Tuning a nanobody against a PEBP family protein

The surface this nanobody covers is made mostly of loops: a stretch rich in leucine and phenylalanine, with prolines nearby and a pair of helix lysines. It belongs to a PEBP family protein from Desulfatibacillum. Every structure and every effect on binding described here is computed, not measured.

Target sequence: MNPNGILELTVASSAFEDLETIPFEHTQFGANRSVPLAWEGAPEGVKSYAVVANDPDAPSPRLRLFNFTHWVVFDIPPDMASLEPGLPVKPLLEKGIKQGKNGYGKNGYAGPKPPFGEHRYIFTVYALDAMLGLDPAKTGKKALIKAMRGRILAQGKITGLYKKG

Starting nanobody: QVQLQESGGGLVQAGGSLRLSCAASGNINSSFVLGWYRQAPGKEREFVAGIRGDDTNYADSVKGRFTISRDNAKNTVYLQMNSLKPEDTAVYYCAAFNIITGPLYWGQGTQVTVSS

The predicted pose of the binder on its target:
């Protein structure tokens, strides 16, 4: 553990600003294209990146029964600082990048589809000191978080909003 | 259809324990998140705890004191409430939400009263 704890990554998207509306094309109401993400500030020693997207406001902001997982990505190469939009829904992408199971059980991005109210969609990027090498067909958010324990060098997030209609 | 029936409420002294049960009728599959909410007089209904498979979630006000669990053989969800406080006094409602189809089902509620 470094003397300052987990360091901060700066996370941004070319599609939306922090706490702004996610564009329609990135939602399940539209094209369901994955959002583009970029990050800066990675410390030395990064061997991979991971991304988790979640909605803590399900089924609505007032009820908040559960935290829904929208995206699980891991084994992103250390020389990458971004993800392009529109990644396919499948467990293995180019360059060894893996997509784990989202809250529907699918290996890829599920965009916003809030039934009621304005939901927060929190995209967290983790800089890790190892490639995780997990089987994406058996990896959800819980398994990814468990595997990252003690390996996180830095992290950061961007939050998008969406309300139907 | 899913119907939910709570039981196990009652009067208990502060510091005591109580276990609530929620029996579900109908088929509860992996698409359902089940949980507990509570409503004190004059206040809005608030989230207490939720469970989906092995994943659990708790309101900050009850973490470390309440434990949600599920018996799949009996289609029953439990809320073990320890170290009870007067502010835990409320009607406790069982809820079920189908993440695929979207309906939210409620039980009738069971009264919990914590005396000081």

Numbering runs sequentially along each chain and follows no antibody scheme. At the start, the binder's framework residues Tyr37, Phe47 and Trp106 cover target Leu63, Arg64 and Leu65. From its CDR loops, Val33, Phe97 and Ile99 gather around target Phe66. Binder Glu44 and Asp55 form salt bridges with target Arg62 and Lys142, respectively. Each mutant is made from, and compared with, the best nanobody so far, called the working design.

1. Q: Binder Asp54 in CDR2 grazes target Lys142, and Phe97 in CDR3 rests against target Pro59 and Phe66. What do D54W and F97W do together? A: The mutant is expected to be a weaker binder, and no reliable pose emerges. Tryptophan may be too bulky, but neither swap can be blamed alone.

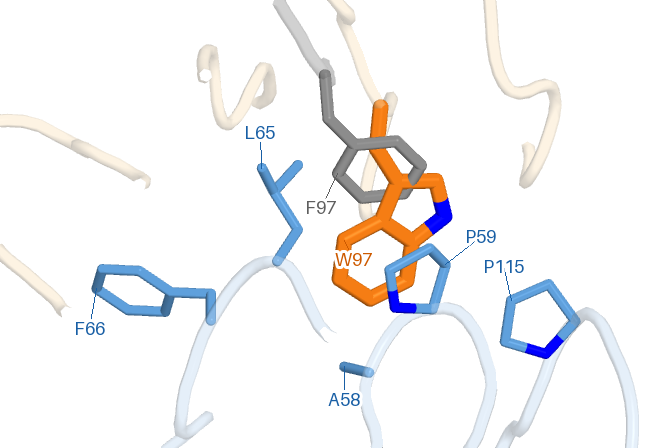
F97W is shown near target Pro59, Phe66 and Pro115, with the old side chain gray, the new one orange and target residues blue. Only one of the repeated predictions is pictured each time, with dashes for its possible hydrogen bonds; the text goes by what most predictions agree on, which may be fewer bonds.

2. Q: Binder Gly50 in CDR2 lightly touches target Leu65. How does G50L fare? A: A weaker binder is expected, with no dependable placement on the target. Glycine has no side chain, so leucine probably claims space that the target loop needs.

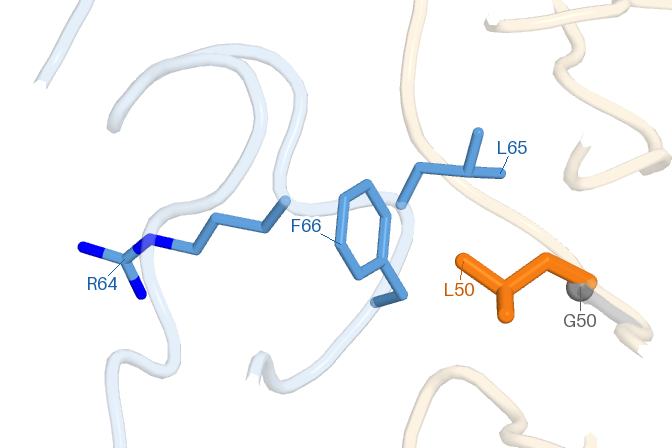
G50L is laid onto the earlier pose beside target Arg64, Leu65 and Phe66.

3. Q: Binder Ile100 in CDR3 just reaches target Tyr104. What follows from I100M? A: Binding is expected to be about the same, so isoleucine stays. The flexible methionine lies more fully against target Tyr104, but that contact brings no evident gain.

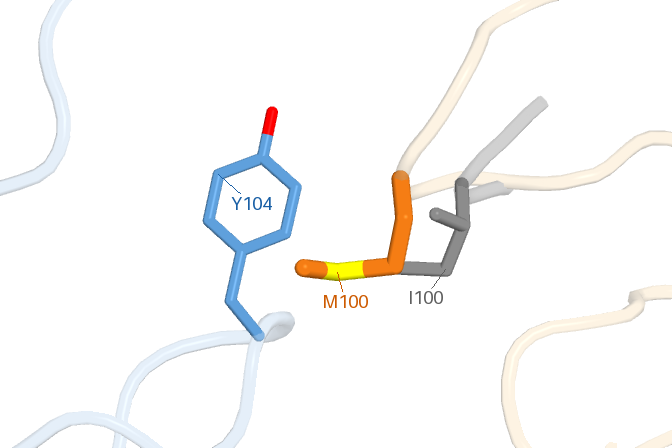
I100M is shown beside target Tyr104.

4. Q: Binder Asn57 in CDR2 skims target Arg64, Leu65 and Phe66. What does N57S do? A: It is expected to make a weaker binder, and the pose is uncertain. The shorter serine may fail to reach the loop, though such light contacts offer little explanation.

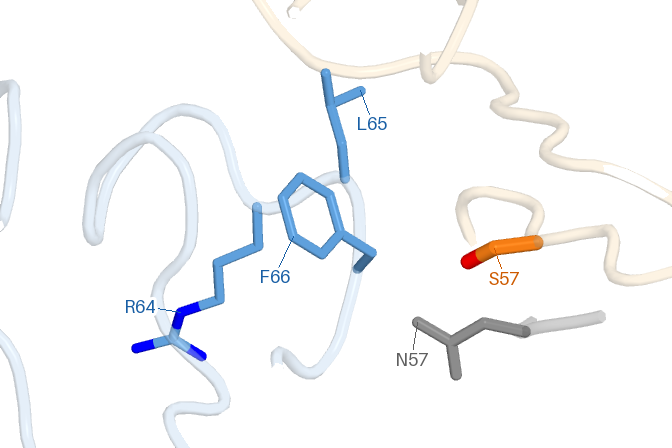
N57S is shown with target Arg64, Leu65 and Phe66.

5. Q: Binder Gly35 in CDR1 makes marginal contact with target Leu65. What happens with G35R? A: This mutant is expected to be a weaker binder and cannot be placed with confidence. A long, charged side chain probably fits poorly so near the target's leucine.

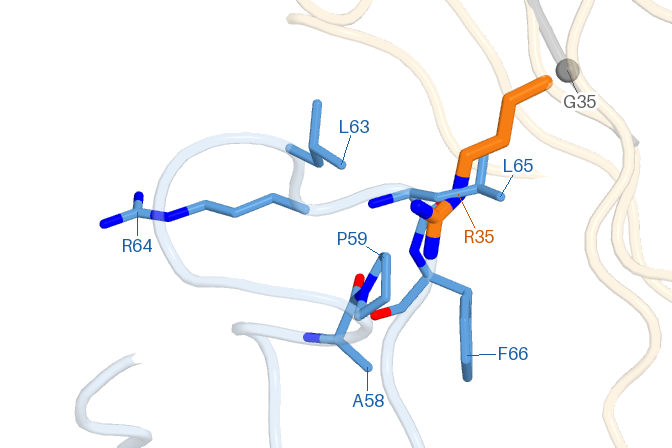
G35R is overlaid on the earlier pose near target Pro59, Leu63, Leu65 and Phe66.

6. Q: Binder Val33 in CDR1 sits against target Leu65 and Phe66. What is the effect of V33A? A: The mutant is expected to be a stronger binder and becomes the working design. Alanine keeps both contacts, which suggests that a smaller nonpolar group lets the loop settle more comfortably.

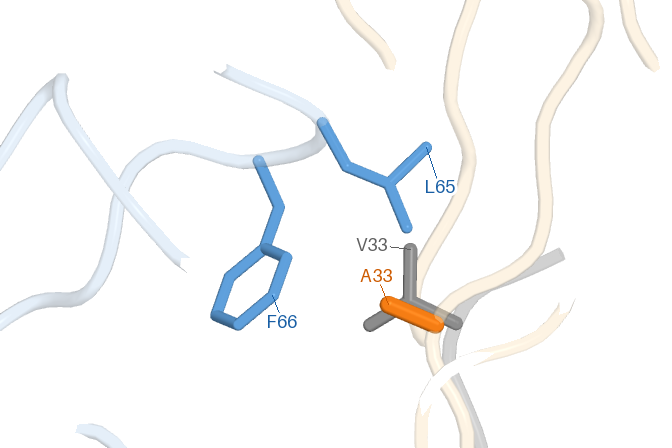
V33A is shown against target Leu65 and Phe66.

7. Q: Binder Arg52 in CDR2 hydrogen-bonds to the backbone of target Gly103. How does R52N compare? A: A stronger binder is expected, and the swap is carried forward. Asparagine gives up that bond and lies against target Phe66, so contact with the ring may matter more at this position.

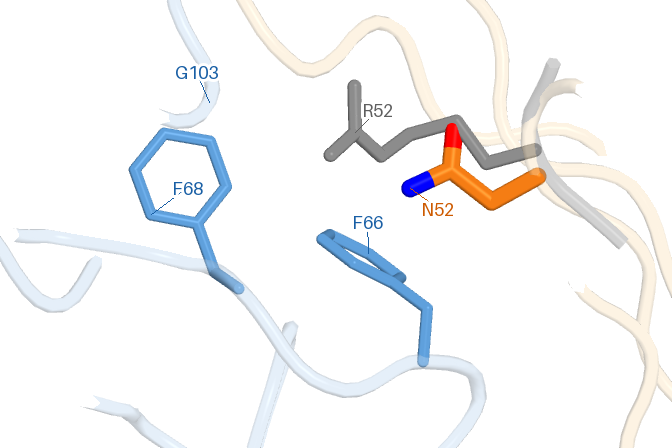
R52N is shown among target Phe66, Phe68 and Gly103.

8. Q: Binder Ala33 contacts target Leu65 and Phe66, its CDR1 neighbor Leu34 grazes that leucine, and binder Asn52 meets that phenylalanine. What comes of A33Y, L34F and N52L? A: The result is expected to be a much weaker binder, lacking a trustworthy pose. Crowding by tyrosine is plausible, but the three effects cannot be separated.

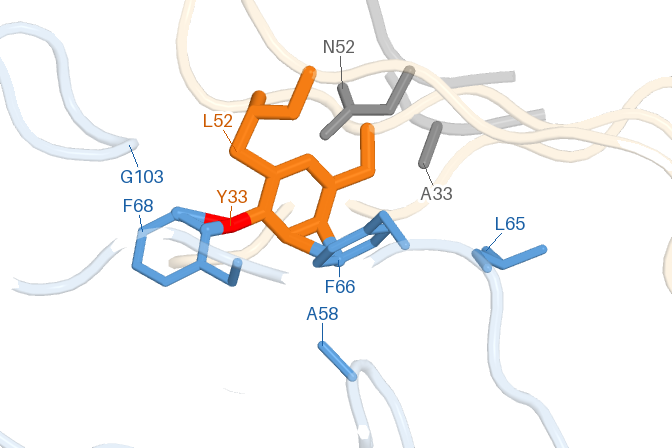
A33Y and N52L are shown near target Leu65, Phe66 and Phe68.

9. Q: Binder Asp55 in CDR2 pairs with target Lys142. In CDR3, Phe97 contacts target Pro59, Phe66 and Pro115, and Ile99 contacts target Phe66 and Phe68. What do D55N, F97Y and I99W do? A: Together they are expected to give a much weaker binder. Tyrosine keeps the same partners and tryptophan adds target Gly103 and Tyr104, but the salt bridge disappears, as does binder Ile100's packing against target Tyr104. These losses may outweigh the added contact.

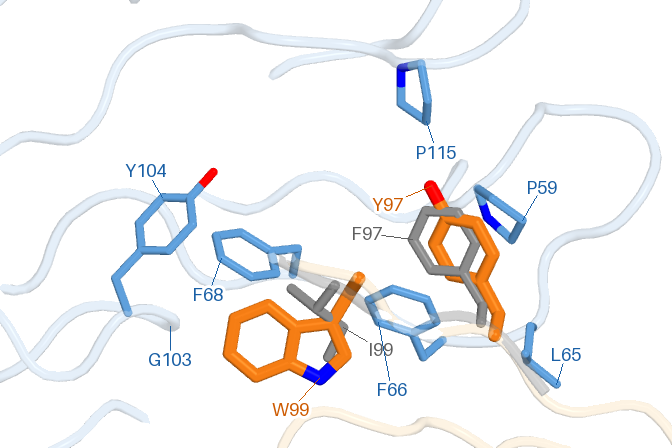
F97Y and I99W are shown with target Pro59, Phe66, Phe68, Tyr104 and Pro115.

10. Q: Binder Gly50 lies just within reach of target Leu65. What about G50E? A: A much weaker binder is expected, with no settled pose. Glutamate probably forces both bulk and charge into a tight, nonpolar spot.

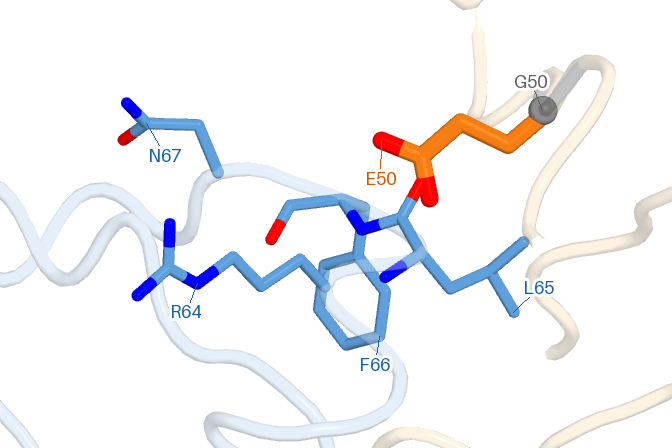
G50E is laid onto the earlier pose beside target Arg64 through Asn67.

11. Q: Binder Asn52 and Phe97 both meet target Phe66, and the latter also contacts target Pro59 and Pro115. How do N52R and F97D fare? A: The mutant is expected to be a much weaker binder, and its placement is unresolved. Aspartate likely suits those nonpolar rings poorly, although undoing the earlier gain at position 52 may contribute.

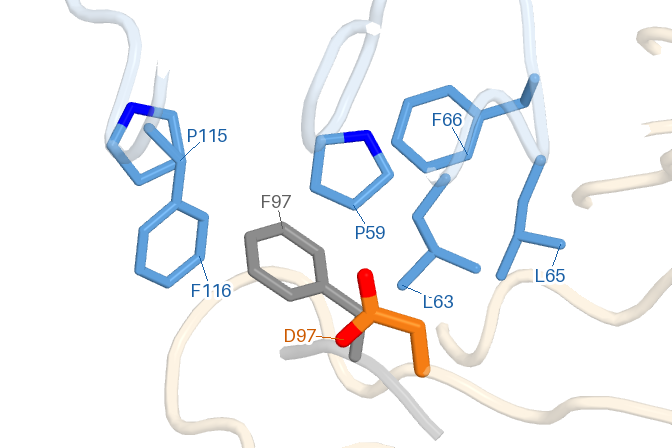
F97D is shown near target Pro59, Phe66 and Pro115.

12. Q: Binder Ser31 in CDR1 has no consistent target contact, while binder Ala33 touches target Leu65 and shares target Phe66 with binder Asn52. What follows from S31N, A33P and N52R? A: The expectation is a much weaker binder, without a reliable pose. Proline may distort CDR1 and arginine reverses a helpful swap, but no single cause is isolated.

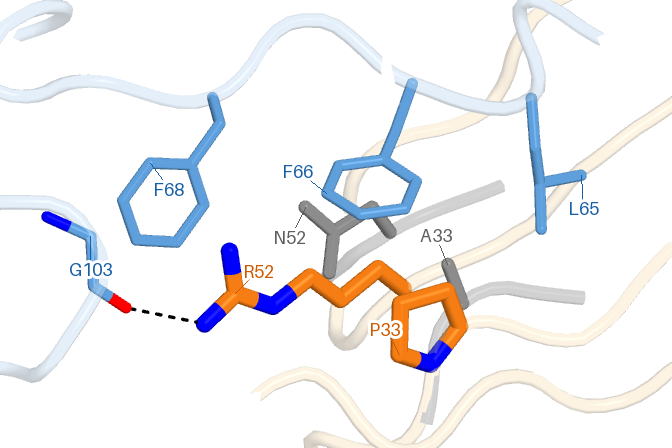
A33P and N52R are shown with target Leu65, Phe66, Phe68 and Gly103.

13. Q: Binder Ala33 nestles against target Leu65 and Phe66. What does A33S do alone? A: It is expected to yield a much weaker binder, with no clear binding arrangement. Serine is close to alanine in size, so the likely cost is a polar hydroxyl among hydrophobic groups.

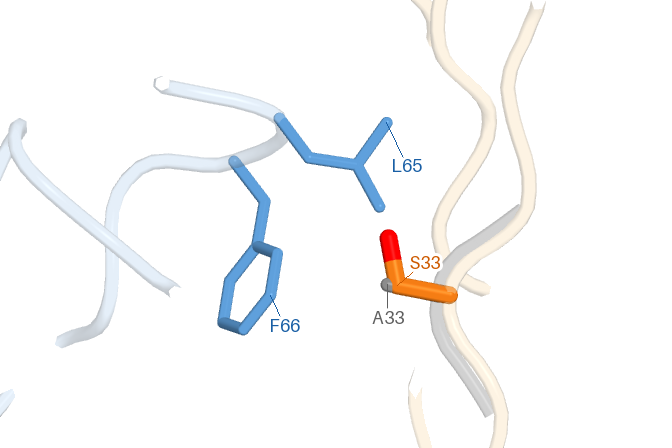
A33S is shown beside target Leu65 and Phe66.

14. Q: Binder Asp55 forms a salt bridge with target Lys142. What happens with D55P? A: This mutant is expected to be a much weaker binder. Proline makes no lasting target contact, and both the lost charge pair and a constrained CDR2 backbone could be responsible.

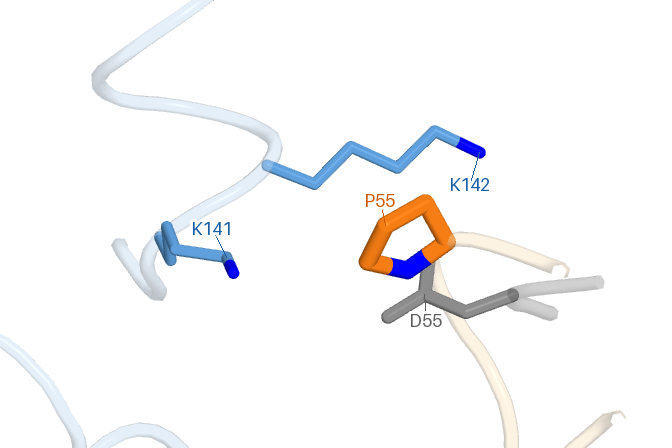
D55P is shown near target Lys141 and Lys142.

15. Q: Binder Asn52 rests on target Phe66, and Gly102 in CDR3 brushes target Phe116. What is the effect of N52F with G102D? A: A much stronger binder is expected, and both swaps enter the working design. Binder Phe52 contacts target Phe66 and Phe68, binder Asp102 meets target Pro115, and binder Ile99 gains target Tyr104. A larger aromatic cluster is a plausible reason, though neither swap is tested alone.

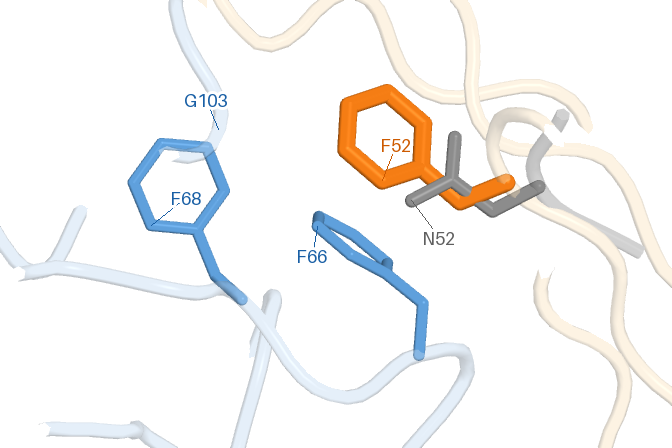
N52F is shown with target Phe66, Phe68 and Gly103.

16. Q: Binder Gly53 in CDR2 and Pro103 in CDR3 lack steady target partners, and binder Asp55 now only grazes target Lys141 and Lys142. How do G53R, D55E and P103I compare? A: The mutant is expected to be a stronger binder, and all three are kept. Arginine hydrogen-bonds to the backbone of target Gly103, glutamate forms a salt bridge with target Lys141, and isoleucine finds no regular partner. The longer reach of the two charged side chains may help, but the credit cannot be divided.

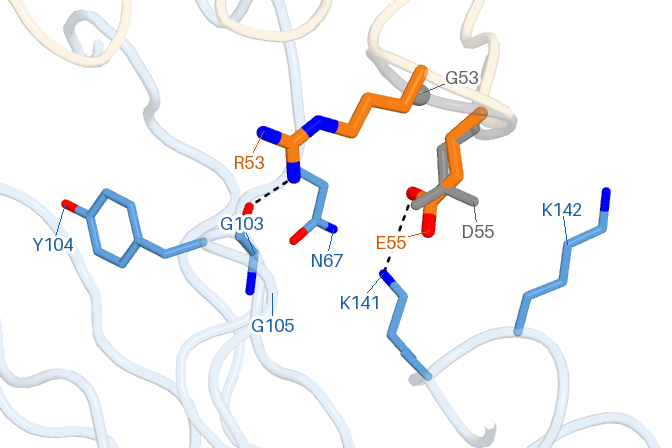
D55E and G53R are shown near target Gly103, Lys141 and Lys142.

17. Q: Binder Gly50 still makes only slight contact with target Leu65. What does G50Q do? A: It is expected to produce a much weaker binder, with an uncertain pose. Nonpolar, charged and neutral polar replacements all lose here, which points to a lack of room.

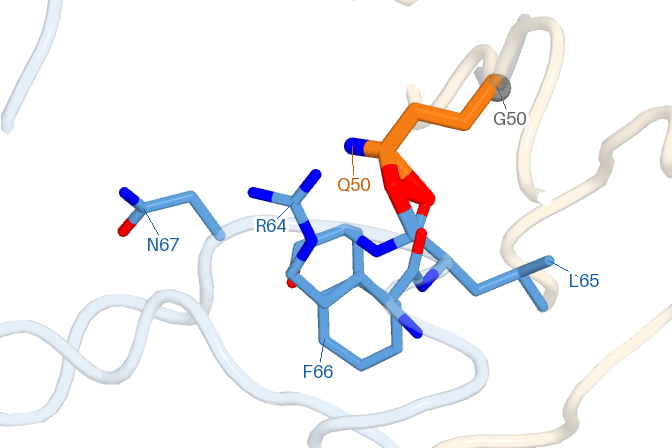
G50Q is overlaid on the earlier pose beside target Arg64 through Asn67.

18. Q: Binder Ala33 remains against target Leu65 and Phe66. How does restoring valine with A33V fare? A: The mutant is expected to be a weaker binder, so alanine stays. Valine keeps both contacts, but binder Phe52 loses its packing against target Phe66, suggesting that the extra bulk disturbs a neighbor.

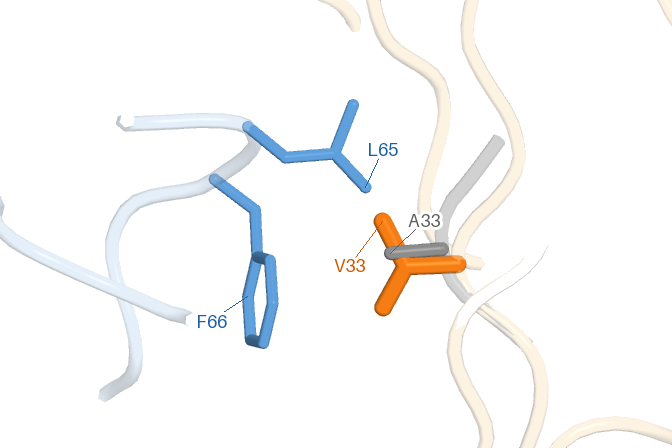
A33V is shown against target Leu65 and Phe66.

The best design overall is mutant 16, which is expected to be a much stronger binder than the starting nanobody and has a confidently predicted interface. Relative to the start, it carries V33A, R52F, G53R, D55E, G102D and P103I.

Final sequence: QVQLQESGGGLVQAGGSLRLSCAASGNINSSFALGWYRQAPGKEREFVAGIFRDETNYADSVKGRFTISRDNAKNTVYLQMNSLKPEDTAVYYCAAFNIITDILYWGQGTQVTVSS

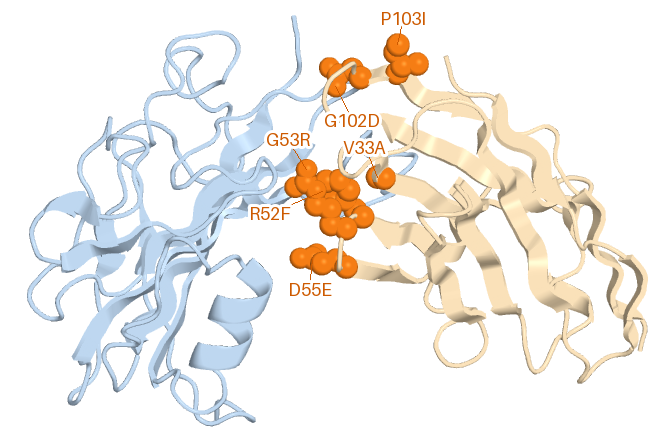
The final complex is shown with the target pale blue, the binder pale orange and the side chains that differ from the start as orange spheres.

The predictions favor a binder that fits closely around the target's hydrophobic loop. Binder Tyr37, Phe47 and Trp106 provide aromatic cover for target Leu63 and Leu65, whose backbones form hydrogen bonds with binder Tyr37 and Asn57, respectively. Around target Phe66, the favored binder has a small nonpolar alanine at 33, phenylalanines at 52 and 97, and isoleucine at 99. Beyond this core, binder Arg53 reaches the backbone of target Gly103, an acidic residue at binder position 55 faces the target's lysines, and binder Asp102 lies against target Pro115. The final choices at 52, 53, 55 and 102 are supported only in combination.

On the binder, the predictions disfavor large side chains in place of Gly35 or Gly50, extra bulk or polarity at 33, shortening Asn57, and removing the charge at 55. Every mutant that replaces binder Phe97 also loses, though always alongside other swaps. Added contact alone is no guarantee of a predicted gain, and leaving room for target Leu65 and Phe66 appears to matter as much as touching them.